Side-chain changes in a minibinder against a Bacillaceae SLAP domain-containing protein

Target, the SLAP domain-containing protein: MQKLAFESAWDRTLAEKDRHEIERVFSGIHAEGKEGYQAVLLKTAFNHKREFLITVLLNNYSKIPMSLLGKKVVYKEKNRTIGEFESAYTLEIPAETSMPWTFIFPAGSLIDPLDGDSGELIIS

Starting binder: HLSDQELYERGTQWILEDLDTIGVGEPFAYPDAVIIAAHRYPDISKEVLDKVLDRVKEVLAAR

The predicted pose of the binder on its target:
Amino acid sequence: MQKLAFESAWDRTLAEKDRHEIERVFSGIHAEGKEGYQAVLLKTAFNHKREFLITVLLNNYSKIPMSLLGKKVVYKEKNRTIGEFESAYTLEIPAETSMPWTFIFPAGSLIDPLDGDSGELIIS
Amino acid sequence: HLSDQELYERGTQWILEDLDTIGVGEPFAYPDAVIIAAHRYPDISKEVLDKVLDRVKEVLAAR
Repeated sequence: MQKLAFESAWDRTLAEKDRHEIERVFSGIHAEGKEGYQAVLLKTAFNHKREFLITVLLNNYSKIPMSLLGKKVVYKEKNRTIGEFESAYTLEIPAETSMPWTFIFPAGSLIDPLDGDSGELIIS
Repeated sequence: HLSDQELYERGTQWILEDLDTIGVGEPFAYPDAVIIAAHRYPDISKEVLDKVLDRVKEVLAAR
């Protein structure tokens, strides 16, 4: 059965309203029969260094832990690659577990971060 | 190589500047800022990061 978990810094800092929003998104996933992993977009933003931030719910539907280290991370809008990088994150997502996470694209690394409504984050 | 004191000072400043830019009330602002600071300063230990988070909380409460 799919579980919702939080990395410790998320657990310490997440506002109650934001925790409820993640719980709502998690309750709406349909994990039965799914394989692999998926990222559900929660938010995009820019920080004070103009880095593009993509906050997602990472769903690991598999029965083995998923490491982010070395994964290719791609952000697309309307079939256009907006940005990509190889993950140096050391987060490991347990089997059958969903966890929120934020991916950081360096300043100037994006083609165009457009409206974000139709964006998709792909991890391979 | 940054000392623990330098990591504490720079990590604290980074998070506060991100919160000022993103907006403390915006969705996920605080965990986003912390993840970014930890990514920017990968040598920061758990003990130092705990102190950073305590300091940030203290500063925000004083505002």

All structures and binding outcomes described here were computed, and none was measured in an assay.

1. Next to the starting design, the I35N variant was predicted to bind far better, and it became the current lead. Ile35, in the binder's second helix, had rested against target Trp10 and Trp101. Asn35 kept both contacts and added hydrogen bonds to Trp10 and the backbone of target Thr102. The small amide probably satisfied polar groups that isoleucine could only cover, outweighing hydrogen bonds lost at target Asn47 and His48.

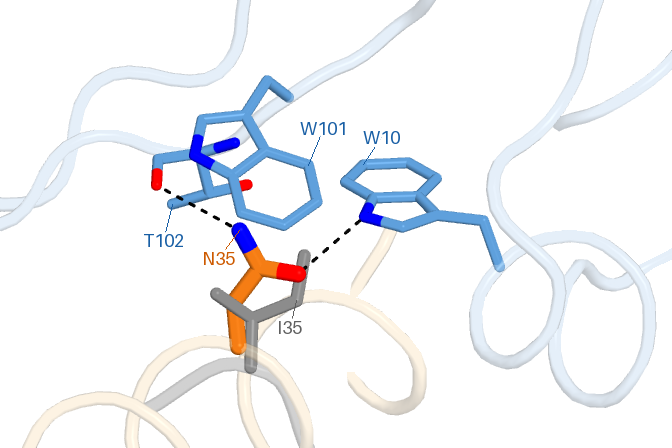
I35N beside target Trp10, Trp101 and Thr102, with the old side chain gray, the new one orange and target residues blue. Only one of the repeated predictions is pictured each time, with dashes for its possible hydrogen bonds; some don't hold up in repeat predictions, and the text doesn't count them.

2. The I36S change was classed as strongly affinity-enhancing in the predictions and was carried forward. In the second helix, binder Ile36 had leaned on target Leu53 and Ile104, whereas Ser36 hydrogen-bonded to target Asn47. The first helix also regained its bonds to target Asn47 and His48, suggesting that the branched isoleucine had crowded this region.

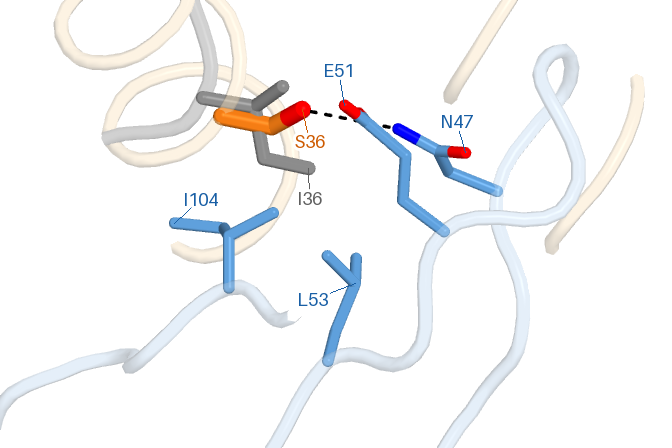
I36S with target Asn47, Glu51, Leu53 and Ile104.

3. With A29G, predicted affinity fell far below that of the current lead. Either residue at this second-helix position only grazed target Lys43, but contacts with target Asn47, Thr55 and Tyr89 were lost elsewhere. Glycine's flexibility may have loosened the helix, since direct contact did not explain the drop.

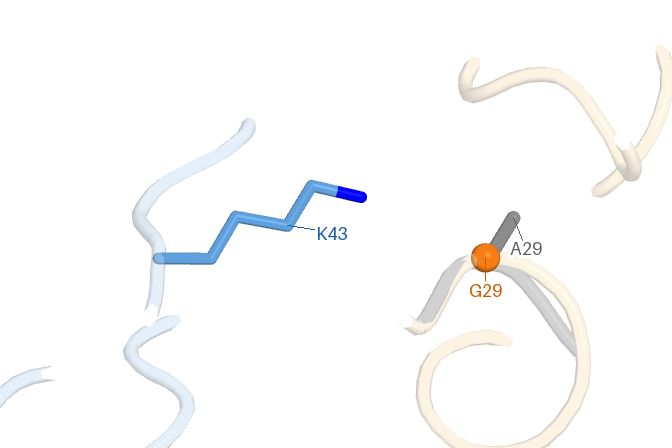
A29G near target Lys43.

4. Against the current lead, N35Y was predicted to make a far poorer binder. Tyr35 still touched target Trp10, Trp101 and Thr102 but lacked asparagine's hydrogen bonds, and nearby binder Asp32 lost its close fit against target Thr55 and Thr102. The ring was probably too large for the site.

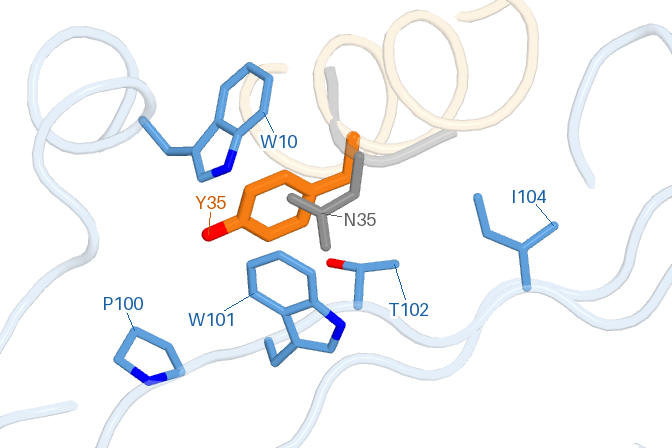
N35Y among target Trp10, Trp101 and Thr102.

5. The S36A variant was predicted to bind about as well as the current lead, so serine stayed. Binder Ala36 gave up the hydrogen bond to target Asn47 and only brushed the surface. The earlier gain at this position therefore seemed to come mainly from removing isoleucine's bulk.

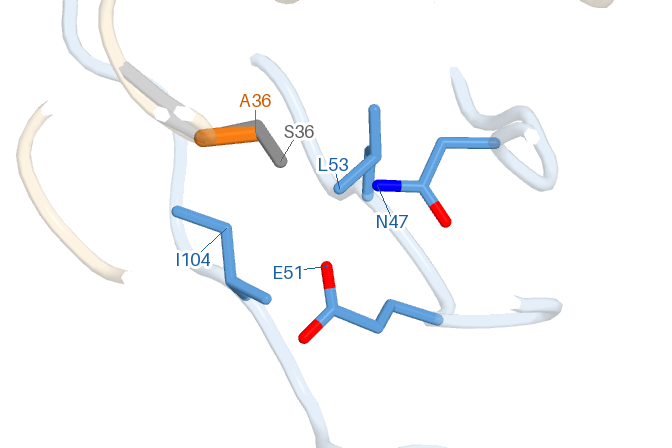
S36A with target Asn47, Glu51, Leu53 and Ile104.

6. The predictions classed L49F as affinity-reducing, and it was dropped. Leu49, in the binder's third helix, had lightly touched target Ala9, while Phe49 found no lasting partner. Neighboring binder residues lost a backbone hydrogen bond to target Arg12 and a contact with target Thr13, so the ring may have shifted the helix.

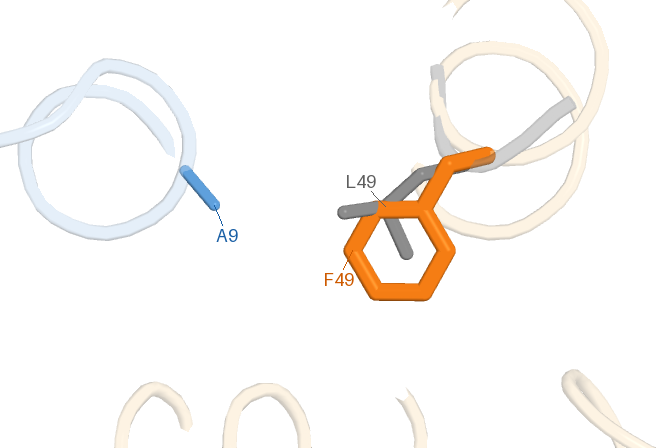
L49F near target Ala9.

7. With N35K, computed affinity fell relative to the current lead. Binder Lys35 formed a salt bridge with target Glu7 but lost the hydrogen bonds to target Trp10 and Thr102, and binder Asp32 lost its salt bridge to target Lys43. The new charge pair apparently could not replace the short amide's fit.

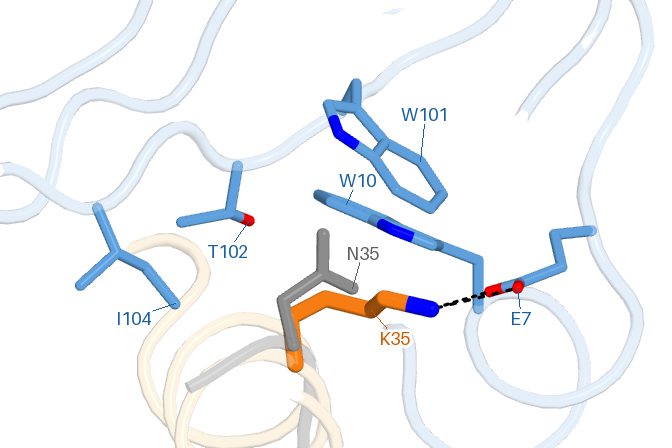
N35K with target Glu7, Trp10, Trp101 and Thr102.

8. E17A was predicted to leave binding about unchanged, and the current lead stood. Glu17, in the binder's first helix, had hydrogen-bonded to target His48. Alanine still lay against the histidine without that bond, which suggested that the bond contributed little.

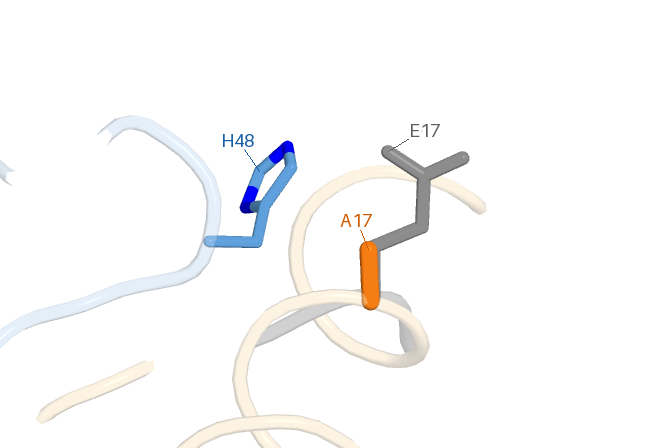
E17A beside target His48.

9. Next to the current lead, the G25E variant was expected to bind about equally well and was not kept. Both glycine and glutamate, in the loop after the binder's first helix, only skimmed target Lys17. The added negative charge produced no salt bridge.

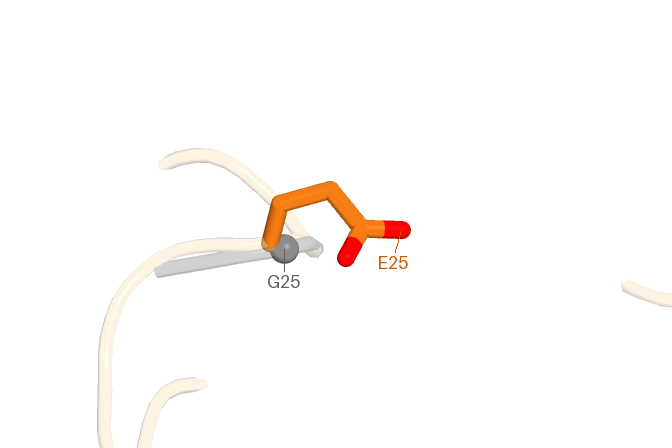
G25E, with no target residue close enough to be drawn.

10. I22R was classed as affinity-neutral by computation and was set aside. Arginine kept the contact that binder Ile22, in the first helix, had made with target Asn47. The binder's loop gained contacts with target Lys17 and Lys43, while its first helix lost hydrogen bonds to target Asn47 and His48. These shifts may have cancelled out.

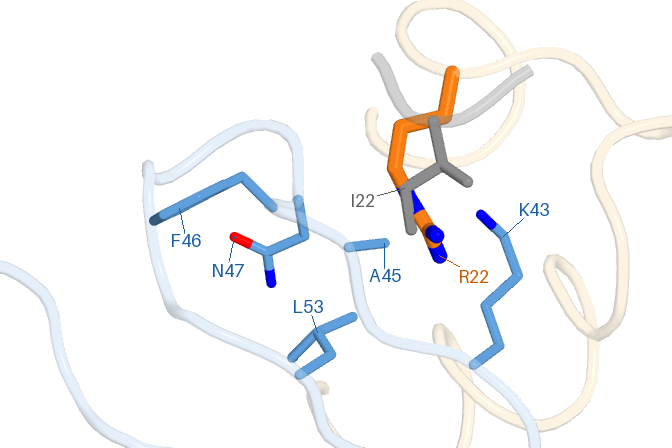
I22R with target Lys43, Ala45, Phe46, Asn47 and Leu53.

11. With D50N, predicted affinity stayed about where it was, and aspartate was retained. Asp50, in the binder's third helix, had held target Arg12 through a salt bridge and a backbone hydrogen bond. Asn50 kept the backbone bond and replaced the bridge with a hydrogen bond, so the charge appeared dispensable.

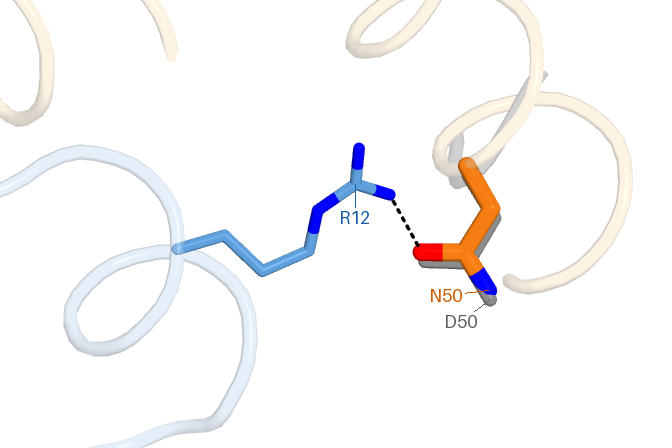
D50N beside target Arg12.

12. Together, W14E, E26Y and F28L were predicted to make a far poorer binder than the current lead. In the binder's first helix, Trp14 had lain against target His48 and Lys49. In its loop, Glu26 had hardly met the target, while Phe28 had nestled among target Leu14, Asp18, Ile22, Leu42, Lys43 and Thr55. The variant could not be placed reliably on the target, leaving its contacts unknown. Losing the aromatic contacts was a plausible cause, but no single change could be blamed.

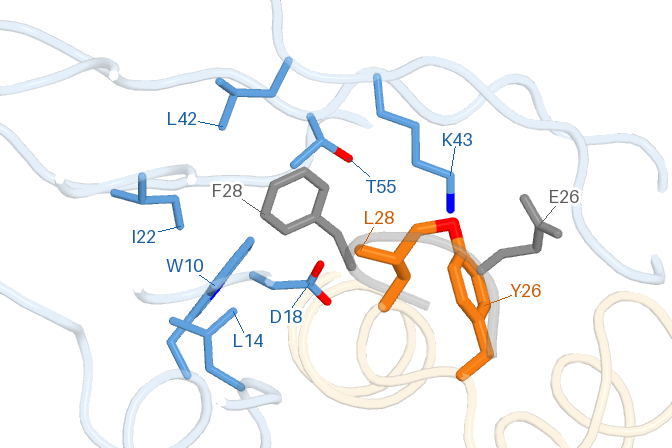
F28L and E26Y laid onto the earlier design's pose, with target Trp10, Leu14, Asp18, Ile22, Leu42, Lys43 and Thr55.

13. The F28W variant was predicted to bind worse than the current lead. Binder Trp28 occupied the same pocket, reached target Trp10 and Glu21, and added a hydrogen bond to the backbone of target Asp18, but it lost target Leu14. Despite the added contacts, this largely hydrophobic pocket seemed to suit the smaller phenyl ring.

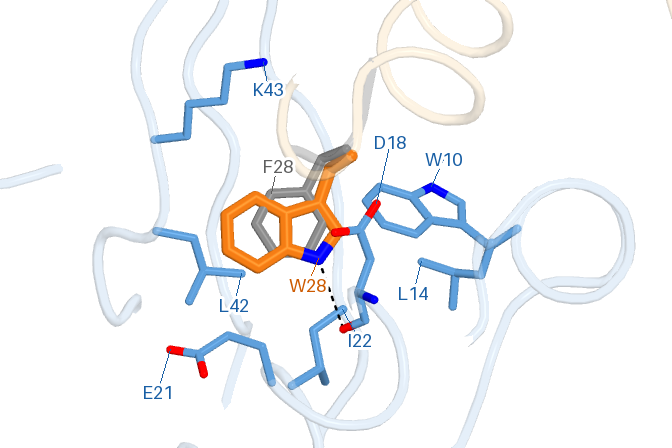
F28W among target Trp10, Leu14, Asp18, Glu21, Ile22, Leu42 and Lys43.

14. The combination of Y30F, L53I and K57H was classed as affinity-enhancing in the predictions, and this design became the current lead. Binder Phe30, in the second helix, touched target Thr13 as tyrosine had. In the third helix, binder Ile53 kept leucine's contacts with target Ala9, Arg12 and Thr13. Binder Lys57 had lacked a stable partner, whereas His57 hydrogen-bonded to the backbone of target Arg12, and binder Asp50 also settled against that arginine. A closer fit around Arg12 may have helped, though none of the changes was tried alone.

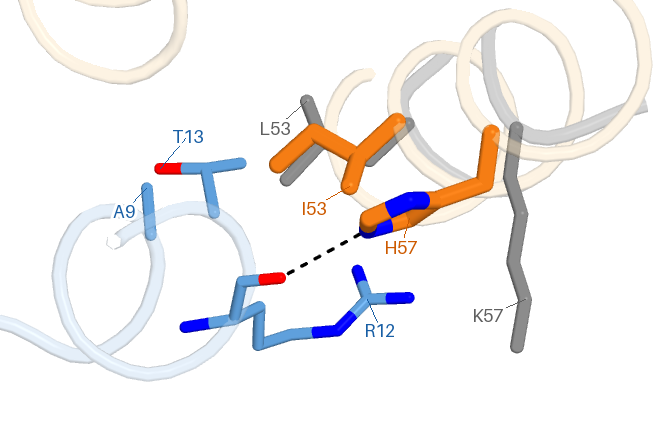
L53I and K57H with target Ala9, Arg12 and Thr13.

15. With D50S, modelled affinity remained near that of the current lead, and the change was not adopted. Binder Ser50 lost the salt bridge and close packing with target Arg12 but hydrogen-bonded to it through both backbone and side chain. As with asparagine, a neutral polar residue seemed sufficient, perhaps because binder Asp54 still paired with the arginine.

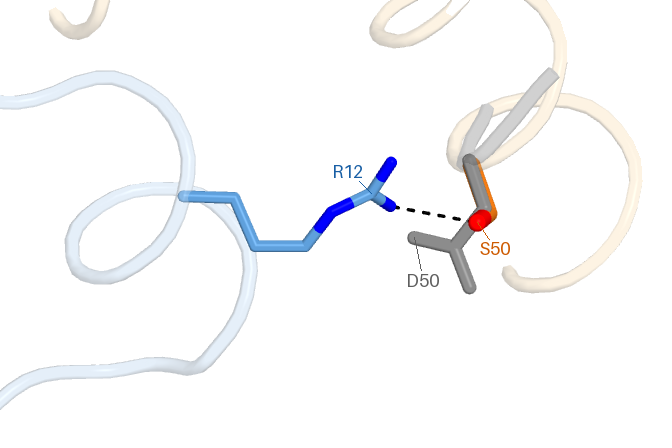
D50S beside target Arg12.

16. Against the current lead, I53Y was predicted to give a much poorer binder. Binder Tyr53 still met target Ala9, Arg12 and Thr13, but binder Asn35 lost its hydrogen bonds to target Trp10 and Thr102 and its contact with target Trp101. The large ring probably propped the binder away from that site.

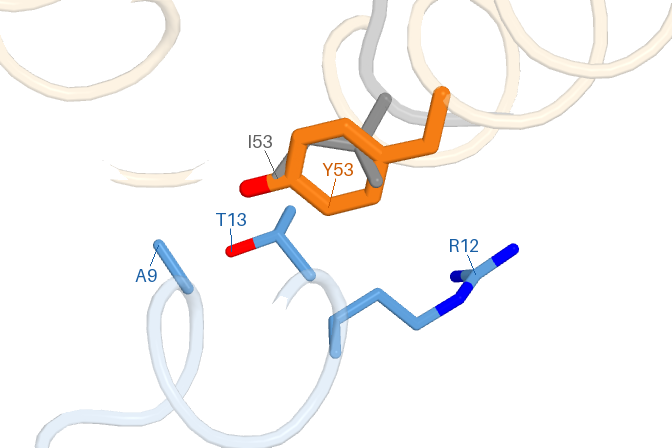
I53Y with target Ala9, Arg12 and Thr13.

17. The K46D variant was predicted to bind about as well as the current lead and was not kept. Lys46, in the binder's third helix, had only grazed target Ser8, and Asp46 made no persistent contact. The position was probably too peripheral for a charge reversal to matter.

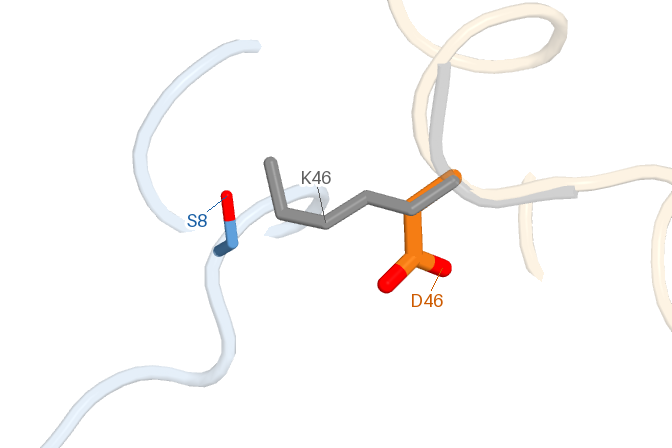
K46D near target Ser8.

The best design overall was design 14, which carried Y30F, I35N, I36S, L53I and K57H. It was predicted to bind far better than the start, and its interface was modelled with confidence.

Final binder: HLSDQELYERGTQWILEDLDTIGVGEPFAFPDAVNSAAHRYPDISKEVLDKVIDRVHEVLAAR

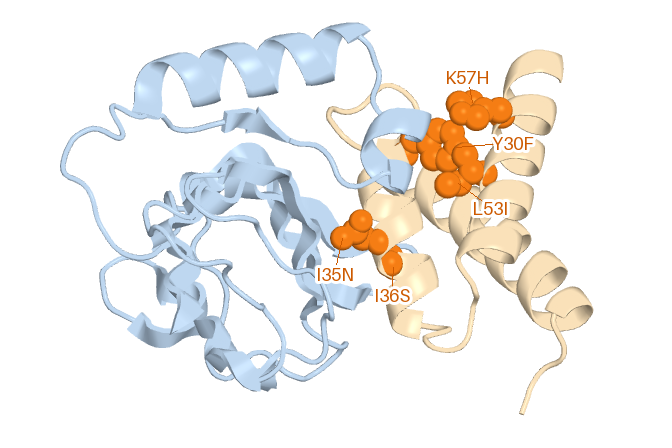
The whole final complex, with the target pale blue, the binder pale orange and side chains that differ from the start as orange spheres.

The predictions favored a binder anchored by phenylalanine at position 28, in the pocket lined by target Leu14, Ile22 and Leu42, and by asparagine at 35, bonded to target Trp10 and Thr102. They also favored a small residue at binder position 36, either serine or alanine. Around target Arg12, the preferred binder had a branched aliphatic residue at 53 and a hydrogen-bonding residue, charged or neutral, at 50. Binder Phe30, Ile53 and His57 were supported only as a set.

Other binder contacts persisted without being tested alone: Trp14 and Asp18 along target Asn47 to Lys49, Asp32 at target Lys43, Thr55 and Thr102, and Asp54 at target Arg12. Binder positions 17, 22, 25 and 46 tolerated the changes in charge that were tried.

The predictions disfavored glycine at binder position 29 and extra bulk at fitted sites: tryptophan at 28, isoleucine, tyrosine or lysine at 35, isoleucine at 36, phenylalanine at 49 and tyrosine at 53. Overall, they favored side chains sized to their sites that left the neighboring hydrogen bonds intact.